# Mutations at the interface between a nanobody and a plasmid stabilization protein

## The target surface

The nanobody covered the N-terminal strand of a bacterial plasmid stabilization protein and the adjacent helices, a surface that mixes hydrophobic and positively charged side chains. All structures and outcomes here were computed, and none was measured.

Target sequence: MNIVLHKDFIKAYKKLRSAQREKFKERRNLFLENPFHPILHNHSLQGRFYGYRSINVAGDLRVIYKMISEDTCLFVTIDTHSNLYQ

Starting nanobody: QVQLVESGGGLVQAGGSLRLSCAASGRIDSDYDMGWFRQAPGKEREFVAAIGGLDDFTYYADSVKGRFTISRDNAKNTVYLQMNSLKPEDTAVYYCAAGETGRILSLLSNYDYWGQGTQVTVSS

In silico complex, binder last:
Amino acid sequence: MNIVLHKDFIKAYKKLRSAQREKFKERRNLFLENPFHPILHNHSLQGRFYGYRSINVAGDLRVIYKMISEDTCLFVTIDTHSNLYQ
Amino acid sequence: QVQLVESGGGLVQAGGSLRLSCAASGRIDSDYDMGWFRQAPGKEREFVAAIGGLDDFTYYADSVKGRFTISRDNAKNTVYLQMNSLKPEDTAVYYCAAGETGRILSLLSNYDYWGQGTQVTVSS
Repeated sequence: MNIVLHKDFIKAYKKLRSAQREKFKERRNLFLENPFHPILHNHSLQGRFYGYRSINVAGDLRVIYKMISEDTCLFVTIDTHSNLYQ
Repeated sequence: QVQLVESGGGLVQAGGSLRLSCAASGRIDSDYDMGWFRQAPGKEREFVAAIGGLDDFTYYADSVKGRFTISRDNAKNTVYLQMNSLKPEDTAVYYCAAGETGRILSLLSNYDYWGQGTQVTVSS
């Protein structure tokens, strides 16, 4: 599976602390092995994120993504749940 | 402005190993994805492997999965391709390339900077 990064994801990722980036890499690798592994809490979103999905990284930290083809996903942003829905 | 120079190519027996290096003249940082491509005589240049600059995401062509490993050493400004279990079909000129981070890693058109290439020849 290919992963494409939205400019918003890149900007947000650069603001993460080192521990958060390491946790993202761990969960990204798990996502590639099994996108619906229970610890990811992968679920579809509603409202302003309709058509997107969420996966858990650590604590309140989420990745918002969507499939743009059968073998490519777009990571749109990474942020805390509280920041995403403010 | 990035200049890329490949090295480590050569002649090797089938089943053998080689490690290719790609030295960059500018910093290869989180803003650049790095890729390896190859071209056999009379064929189109094809994707081999790539590594994301931002998140270290690695992506491989199906033909090399499990045999090749891409890695990056930012302190040395160098990208590596460890090639194991080499086959005669791996014979090609191998090119290192760099492009803006975040795009599809397997598309040649996403890479703006290219090395001169290094020859790998695998004998049976």

Residues are numbered sequentially along each chain, without an antibody numbering scheme. In CDR2, binder L54 lay against target I10, Y13 and K14, and binder F57 against target I3, R28 and L32. Binder D31, D55 and D56 formed salt bridges with target K14, R28 and K25, respectively. Along the target strand, binder Y59 hydrogen-bonded to N2, binder I104 rested on V4, and binder G102 made a backbone hydrogen bond with L5.

All mutations were in the binder. Each variant was built on and compared with the parent, the best design up to that point.

## CDR2 and the flanking loops

The predicted binding outcome for L54I with I104G was a large loss against the parent. I54 kept leucine's partners, but G104 gave up the contact with target V4, and the bond from binder G102 to target L5 disappeared. Removing the side chain may have loosened CDR3, although neither mutation was tested alone.

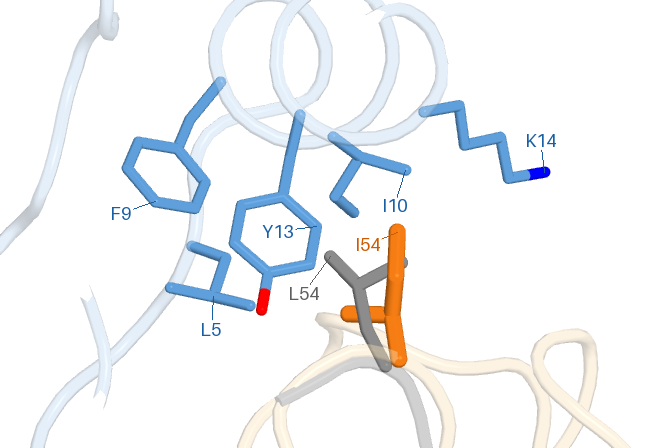
L54I beside target I10, Y13 and K14, with the old side chain gray, the new one orange and target residues blue. In every panel, a dashed line is a polar contact in that particular model; the text counts only contacts that most of the models share.

With F57Q, Y59W and S106N, the binder was predicted to grip far more loosely. No reliable pose emerged. Glutamine plausibly made a poor substitute for an aromatic ring against target I3 and L32.

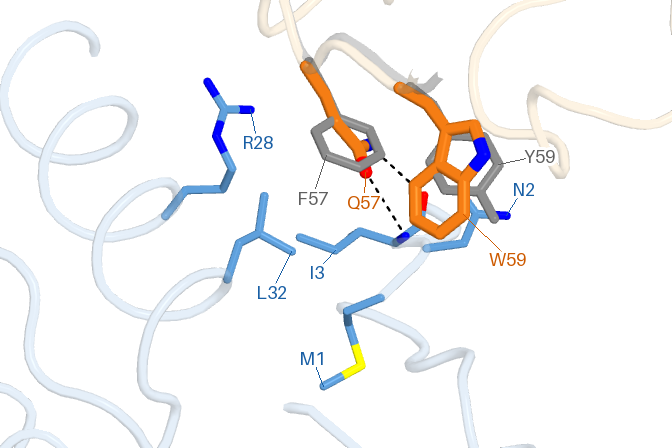
F57Q and Y59W with target N2, I3, R28 and L32.

As a result of D31L, L54I and I104T, much of the predicted affinity was lost. The binder could not be placed with confidence. The variant removed the charge facing target K14 and made the side chain over target V4 more polar.

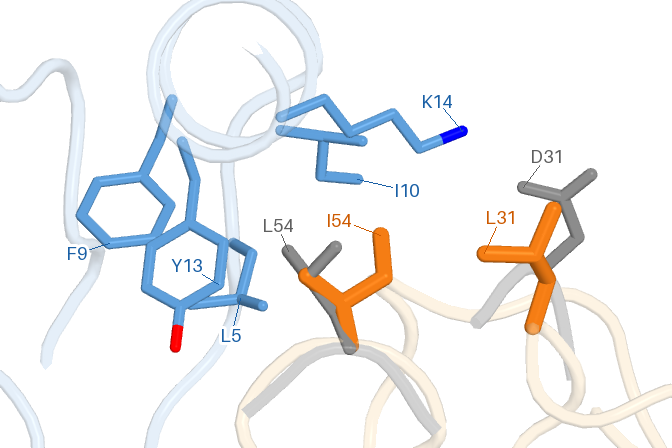
L54I and D31L near target I10, Y13 and K14, overlaid on the parent's pose.

For S30D with D31R, the computed binding outcome was a wash. R31 made no lasting contact, but D30 took over the salt bridge to target K14, suggesting that either position could supply the acid. Among other shifts, binder L54 reached target F9 and binder D55 lost its backbone hydrogen bond to target R28. The parent was retained.

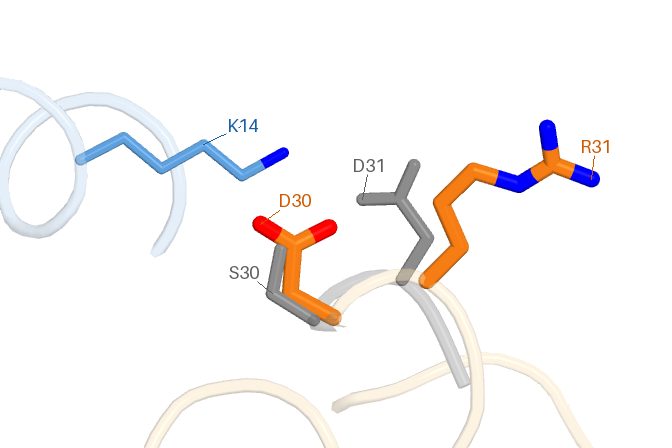
S30D and D31R beside target K14.

Once D31T, F57L and L107P were made, the modelled grip was much weaker. The pose was uncertain, leaving several possible causes: the missing acid near target K14, a smaller side chain against target L32, or a proline constraining CDR3.

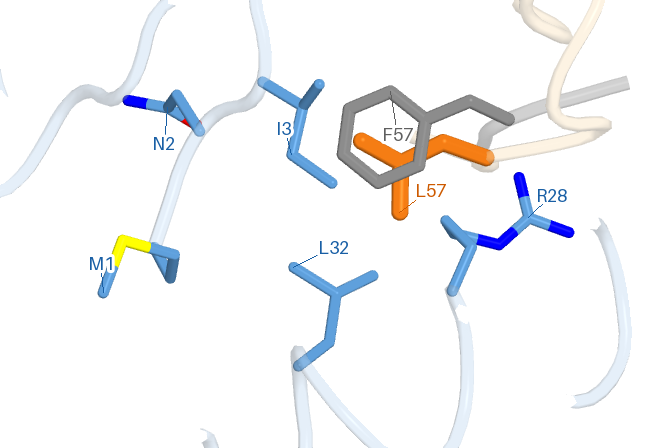
F57L with target I3, R28 and L32.

## The helical face

L54F, D56W and F57E together cost a great deal of predicted affinity. No dependable complex was obtained. The mutations added bulk against target I10, removed the acid paired with target K25 and put a charge into a largely hydrophobic site.

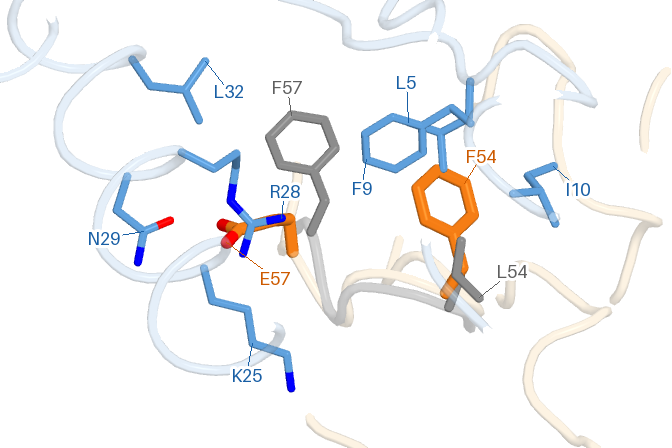
L54F and F57E near target I10, R28 and L32, overlaid on the parent's pose.

The predicted binding outcome for D55Y, I104V and S106N was a loss. Y55 lay against target L5, Y13, F24, K25 and R28 and hydrogen-bonded to R28, but the salt bridges from binder positions 55 and 56 both vanished. V104 only grazed the target strand. The added packing apparently failed to offset these losses.

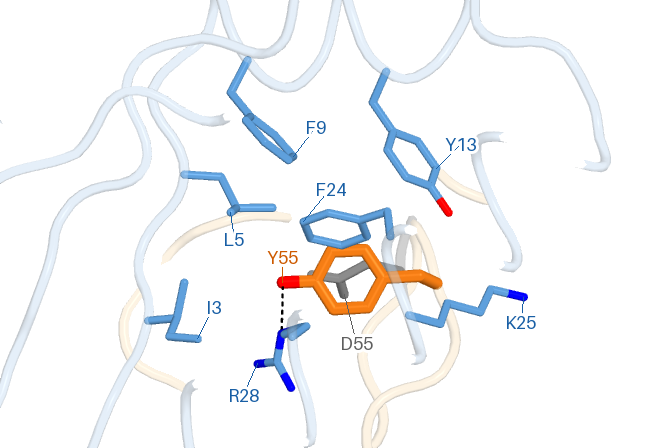
D55Y among target L5, Y13, F24, K25 and R28.

With L54F, F57Y and S106A, the binder was expected to hold the target far less tightly. Its placement was unresolved. Both CDR2 side chains grew, which may have crowded closely fitting sites.

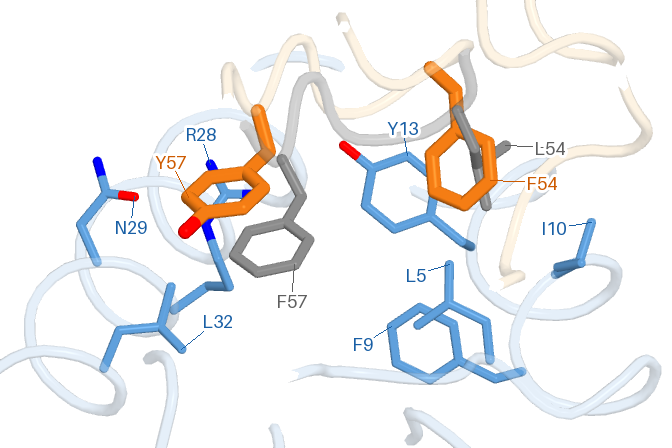
L54F and F57Y with target I10, Y13, R28 and L32.

Predicted affinity fell sharply as a result of D55R and T101I. The model settled on no trustworthy pose. Replacing the acidic partner of target R28 with another arginine could have introduced repulsion, though T101I may also have contributed.

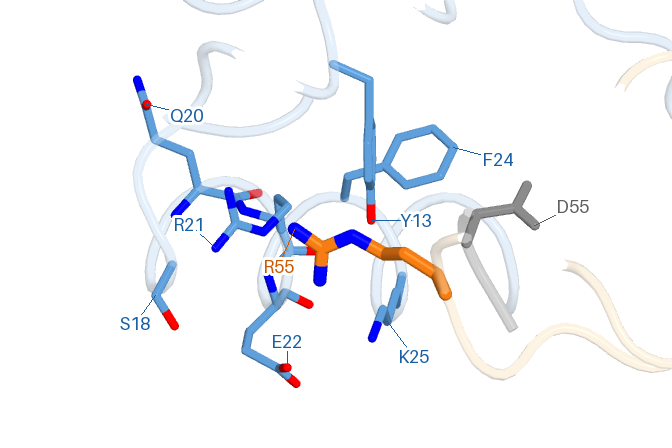
D55R near target Y13, R21, F24 and K25, overlaid on the parent's pose.

## The strand edge and the R28 site

For G52R with D55E, the predicted binding outcome was a gain. Where glycine had made no stable contact, R52 lay along target L5 and hydrogen-bonded to the backbone of target I3. Arginine suits such a site because its long aliphatic stem ends in hydrogen-bond donors. E55 packed against target Y13 and F24 and kept the backbone hydrogen bond to R28, but lost the salt bridge. Both mutations entered the new parent.

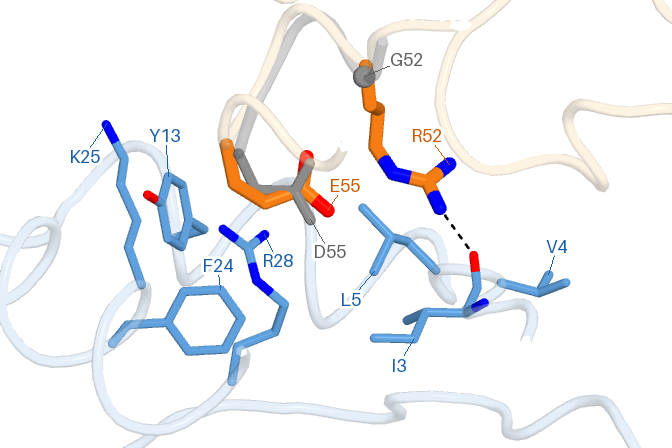
G52R and D55E with target I3, L5, Y13, F24 and R28.

Once E55D, Y59R and S106T were made, the binder was predicted to grip more tightly than that parent. D55 regained the salt bridge to target R28 while retaining the Y13 and F24 contacts, so these did not require glutamate's length. R59 kept the hydrogen bond to target N2 but gave up tyrosine's packing on M1 and N2. Binder I104 now packed on target N2, while T106, like the serine, only brushed it. All three mutations were carried forward, with their separate contributions unresolved.

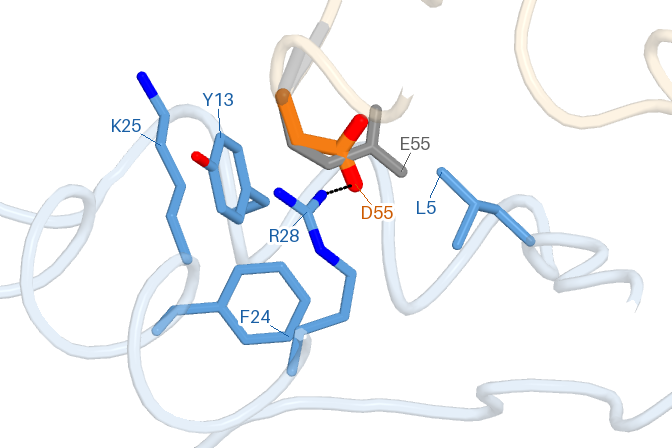
E55D with target Y13, F24 and R28.

D55E and G102F resulted in a large loss of computed affinity. No credible pose remained. Because glutamate had been accommodated earlier, the likelier cause was a bulky ring at position 102, where the binder backbone met target L5.

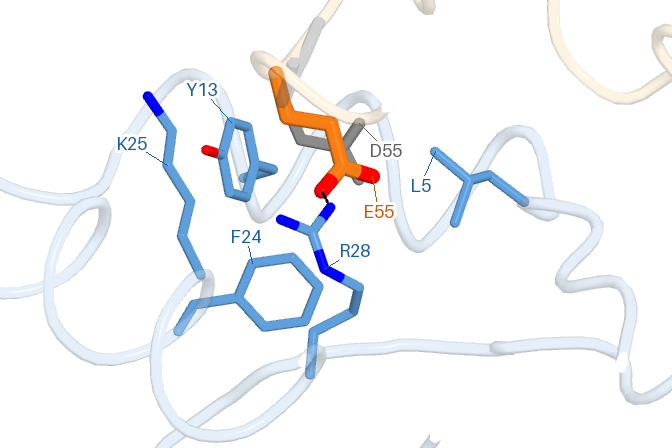
D55E with target Y13, F24, K25 and R28.

The expected binding outcome for R52I, L54I and R59Y was a steep loss. The binding mode was uncertain. Isoleucine's side chain could not have reproduced the hydrogen bond from binder R52 to target I3.

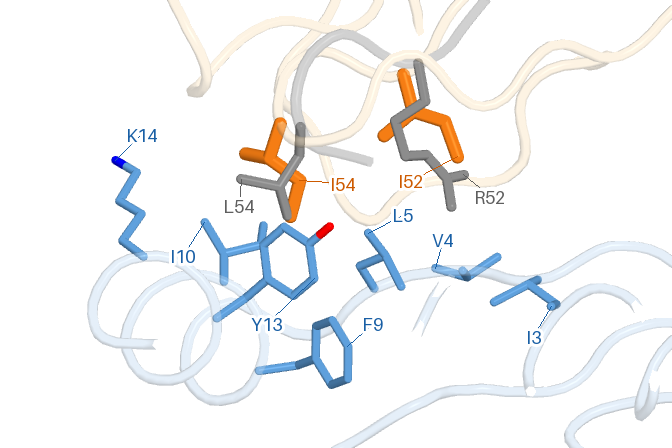
R52I and L54I with target I3, L5, I10 and Y13.

With L54V, D55S and G102R, the predicted grip loosened greatly. The complex was poorly defined. The variant shortened the side chain against target I10, removed the charge facing target R28 and again replaced the glycine beside the strand.

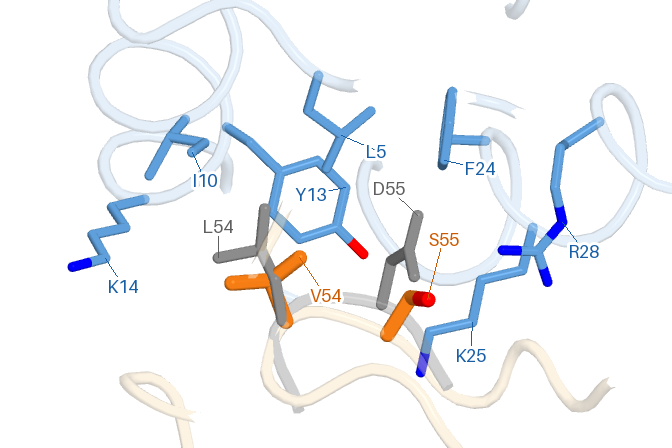
L54V and D55S near target I10, Y13, F24 and R28, overlaid on the parent's pose.

## Positions 54 to 59 of CDR2

As a result of L54I and R59Y, predicted affinity dropped substantially. Y59 touched target N2 without hydrogen-bonding to it, and binder I104 lost its packing there. I54 kept the same partners as leucine. These modest changes did not fully explain so large a drop, since tyrosine had served in earlier parents.

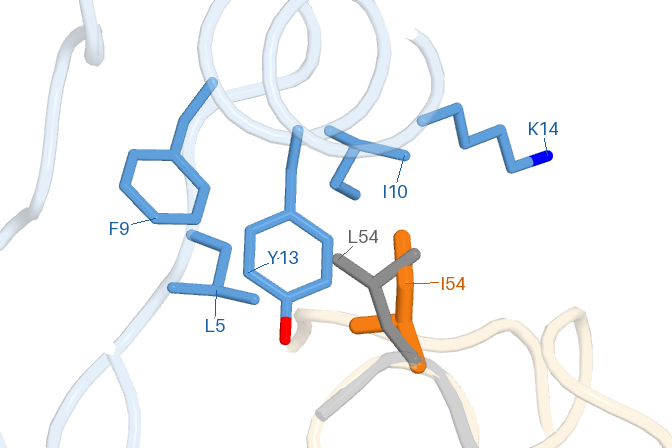
L54I with target F9, I10, Y13 and K14.

For D31E, L54I and D56Y, the modelled binding outcome was a loss. E31 preserved the salt bridge to target K14, and I54 again kept its partners. Y56 scarcely reached target K25 and R28, so the lost salt bridge to K25 was a plausible contributor.

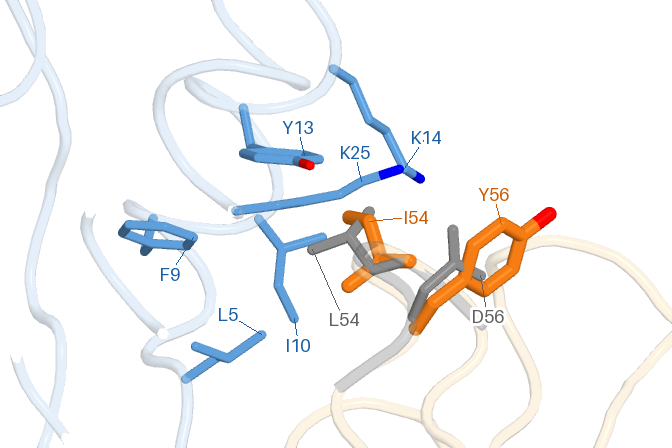
L54I and D56Y with target I10, Y13, K14 and K25.

Once L54K and F57M were made, the binder was predicted to hold on much more weakly. It found no well-supported position. Lysine brought a positive charge close to target K14, and methionine lacked the flat ring that had rested on target I3, R28 and L32.

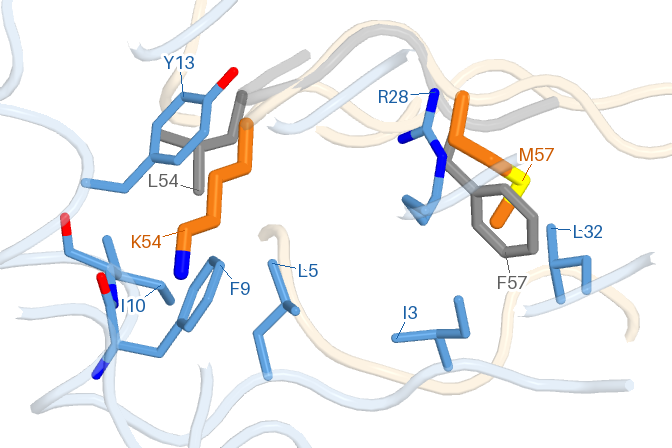
L54K and F57M near target I3, I10, Y13 and L32, overlaid on the parent's pose.

D56W with F57Q cost much of the expected affinity. The pose was again unreliable, consistent with removing both the partner of target K25 and the neighbouring aromatic contact.

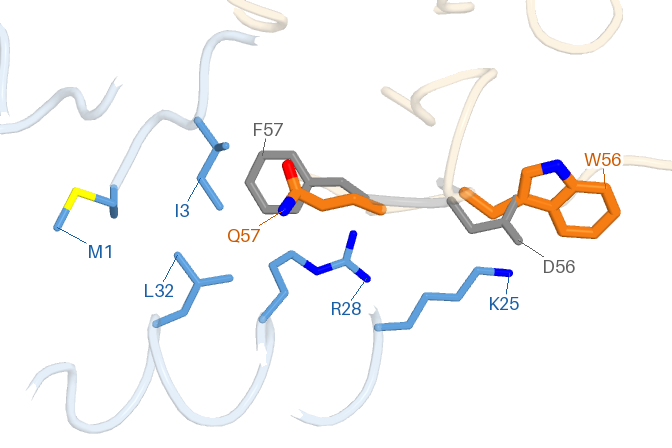
D56W and F57Q near target I3, K25, R28 and L32, overlaid on the parent's pose.

## The complete interface

The best design overall came from the E55D, Y59R and S106T variant and differed from the start by G52R, Y59R and S106T. It was predicted to bind far better than the starting nanobody, with a confidently modelled interface.

Final nanobody: QVQLVESGGGLVQAGGSLRLSCAASGRIDSDYDMGWFRQAPGKEREFVAAIRGLDDFTRYADSVKGRFTISRDNAKNTVYLQMNSLKPEDTAVYYCAAGETGRILTLLSNYDYWGQGTQVTVSS

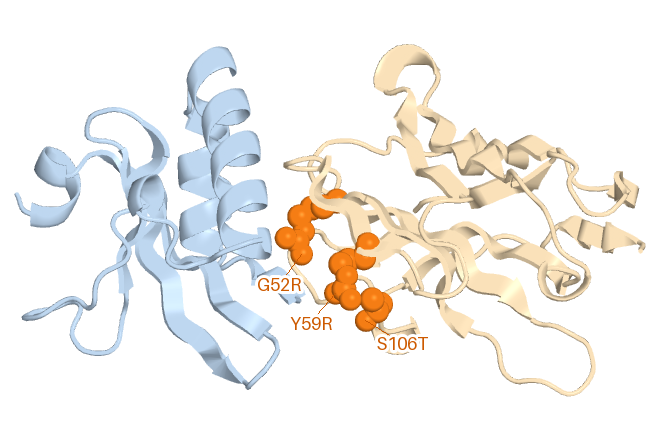
The final complex, with the target pale blue, the binder pale orange and side chains that differ from the start shown as orange spheres.

Because mutations always came in groups, preferences at single positions remain inferences. The predictions favored leucine at binder position 54, against target I10, Y13 and K14, and phenylalanine at 57, against target I3, R28 and L32. Every variant that replaced either fared worse, even with isoleucine at 54 or tyrosine at 57.

They also favored acids facing the target's basic residues: aspartate at 55 for R28, aspartate at 56 for K25, and an acid at 31, or possibly 30, for K14. Along the target strand, they favored arginine at 52 to reach the I3 backbone, arginine at 59 to hydrogen-bond with N2, glycine at 102 beside L5, and isoleucine at 104 for packing. The changes they disfavored were polar or resized side chains at 54 and 57, aromatic or basic replacements for the CDR2 acids, bulk at 102 and smaller side chains at 104.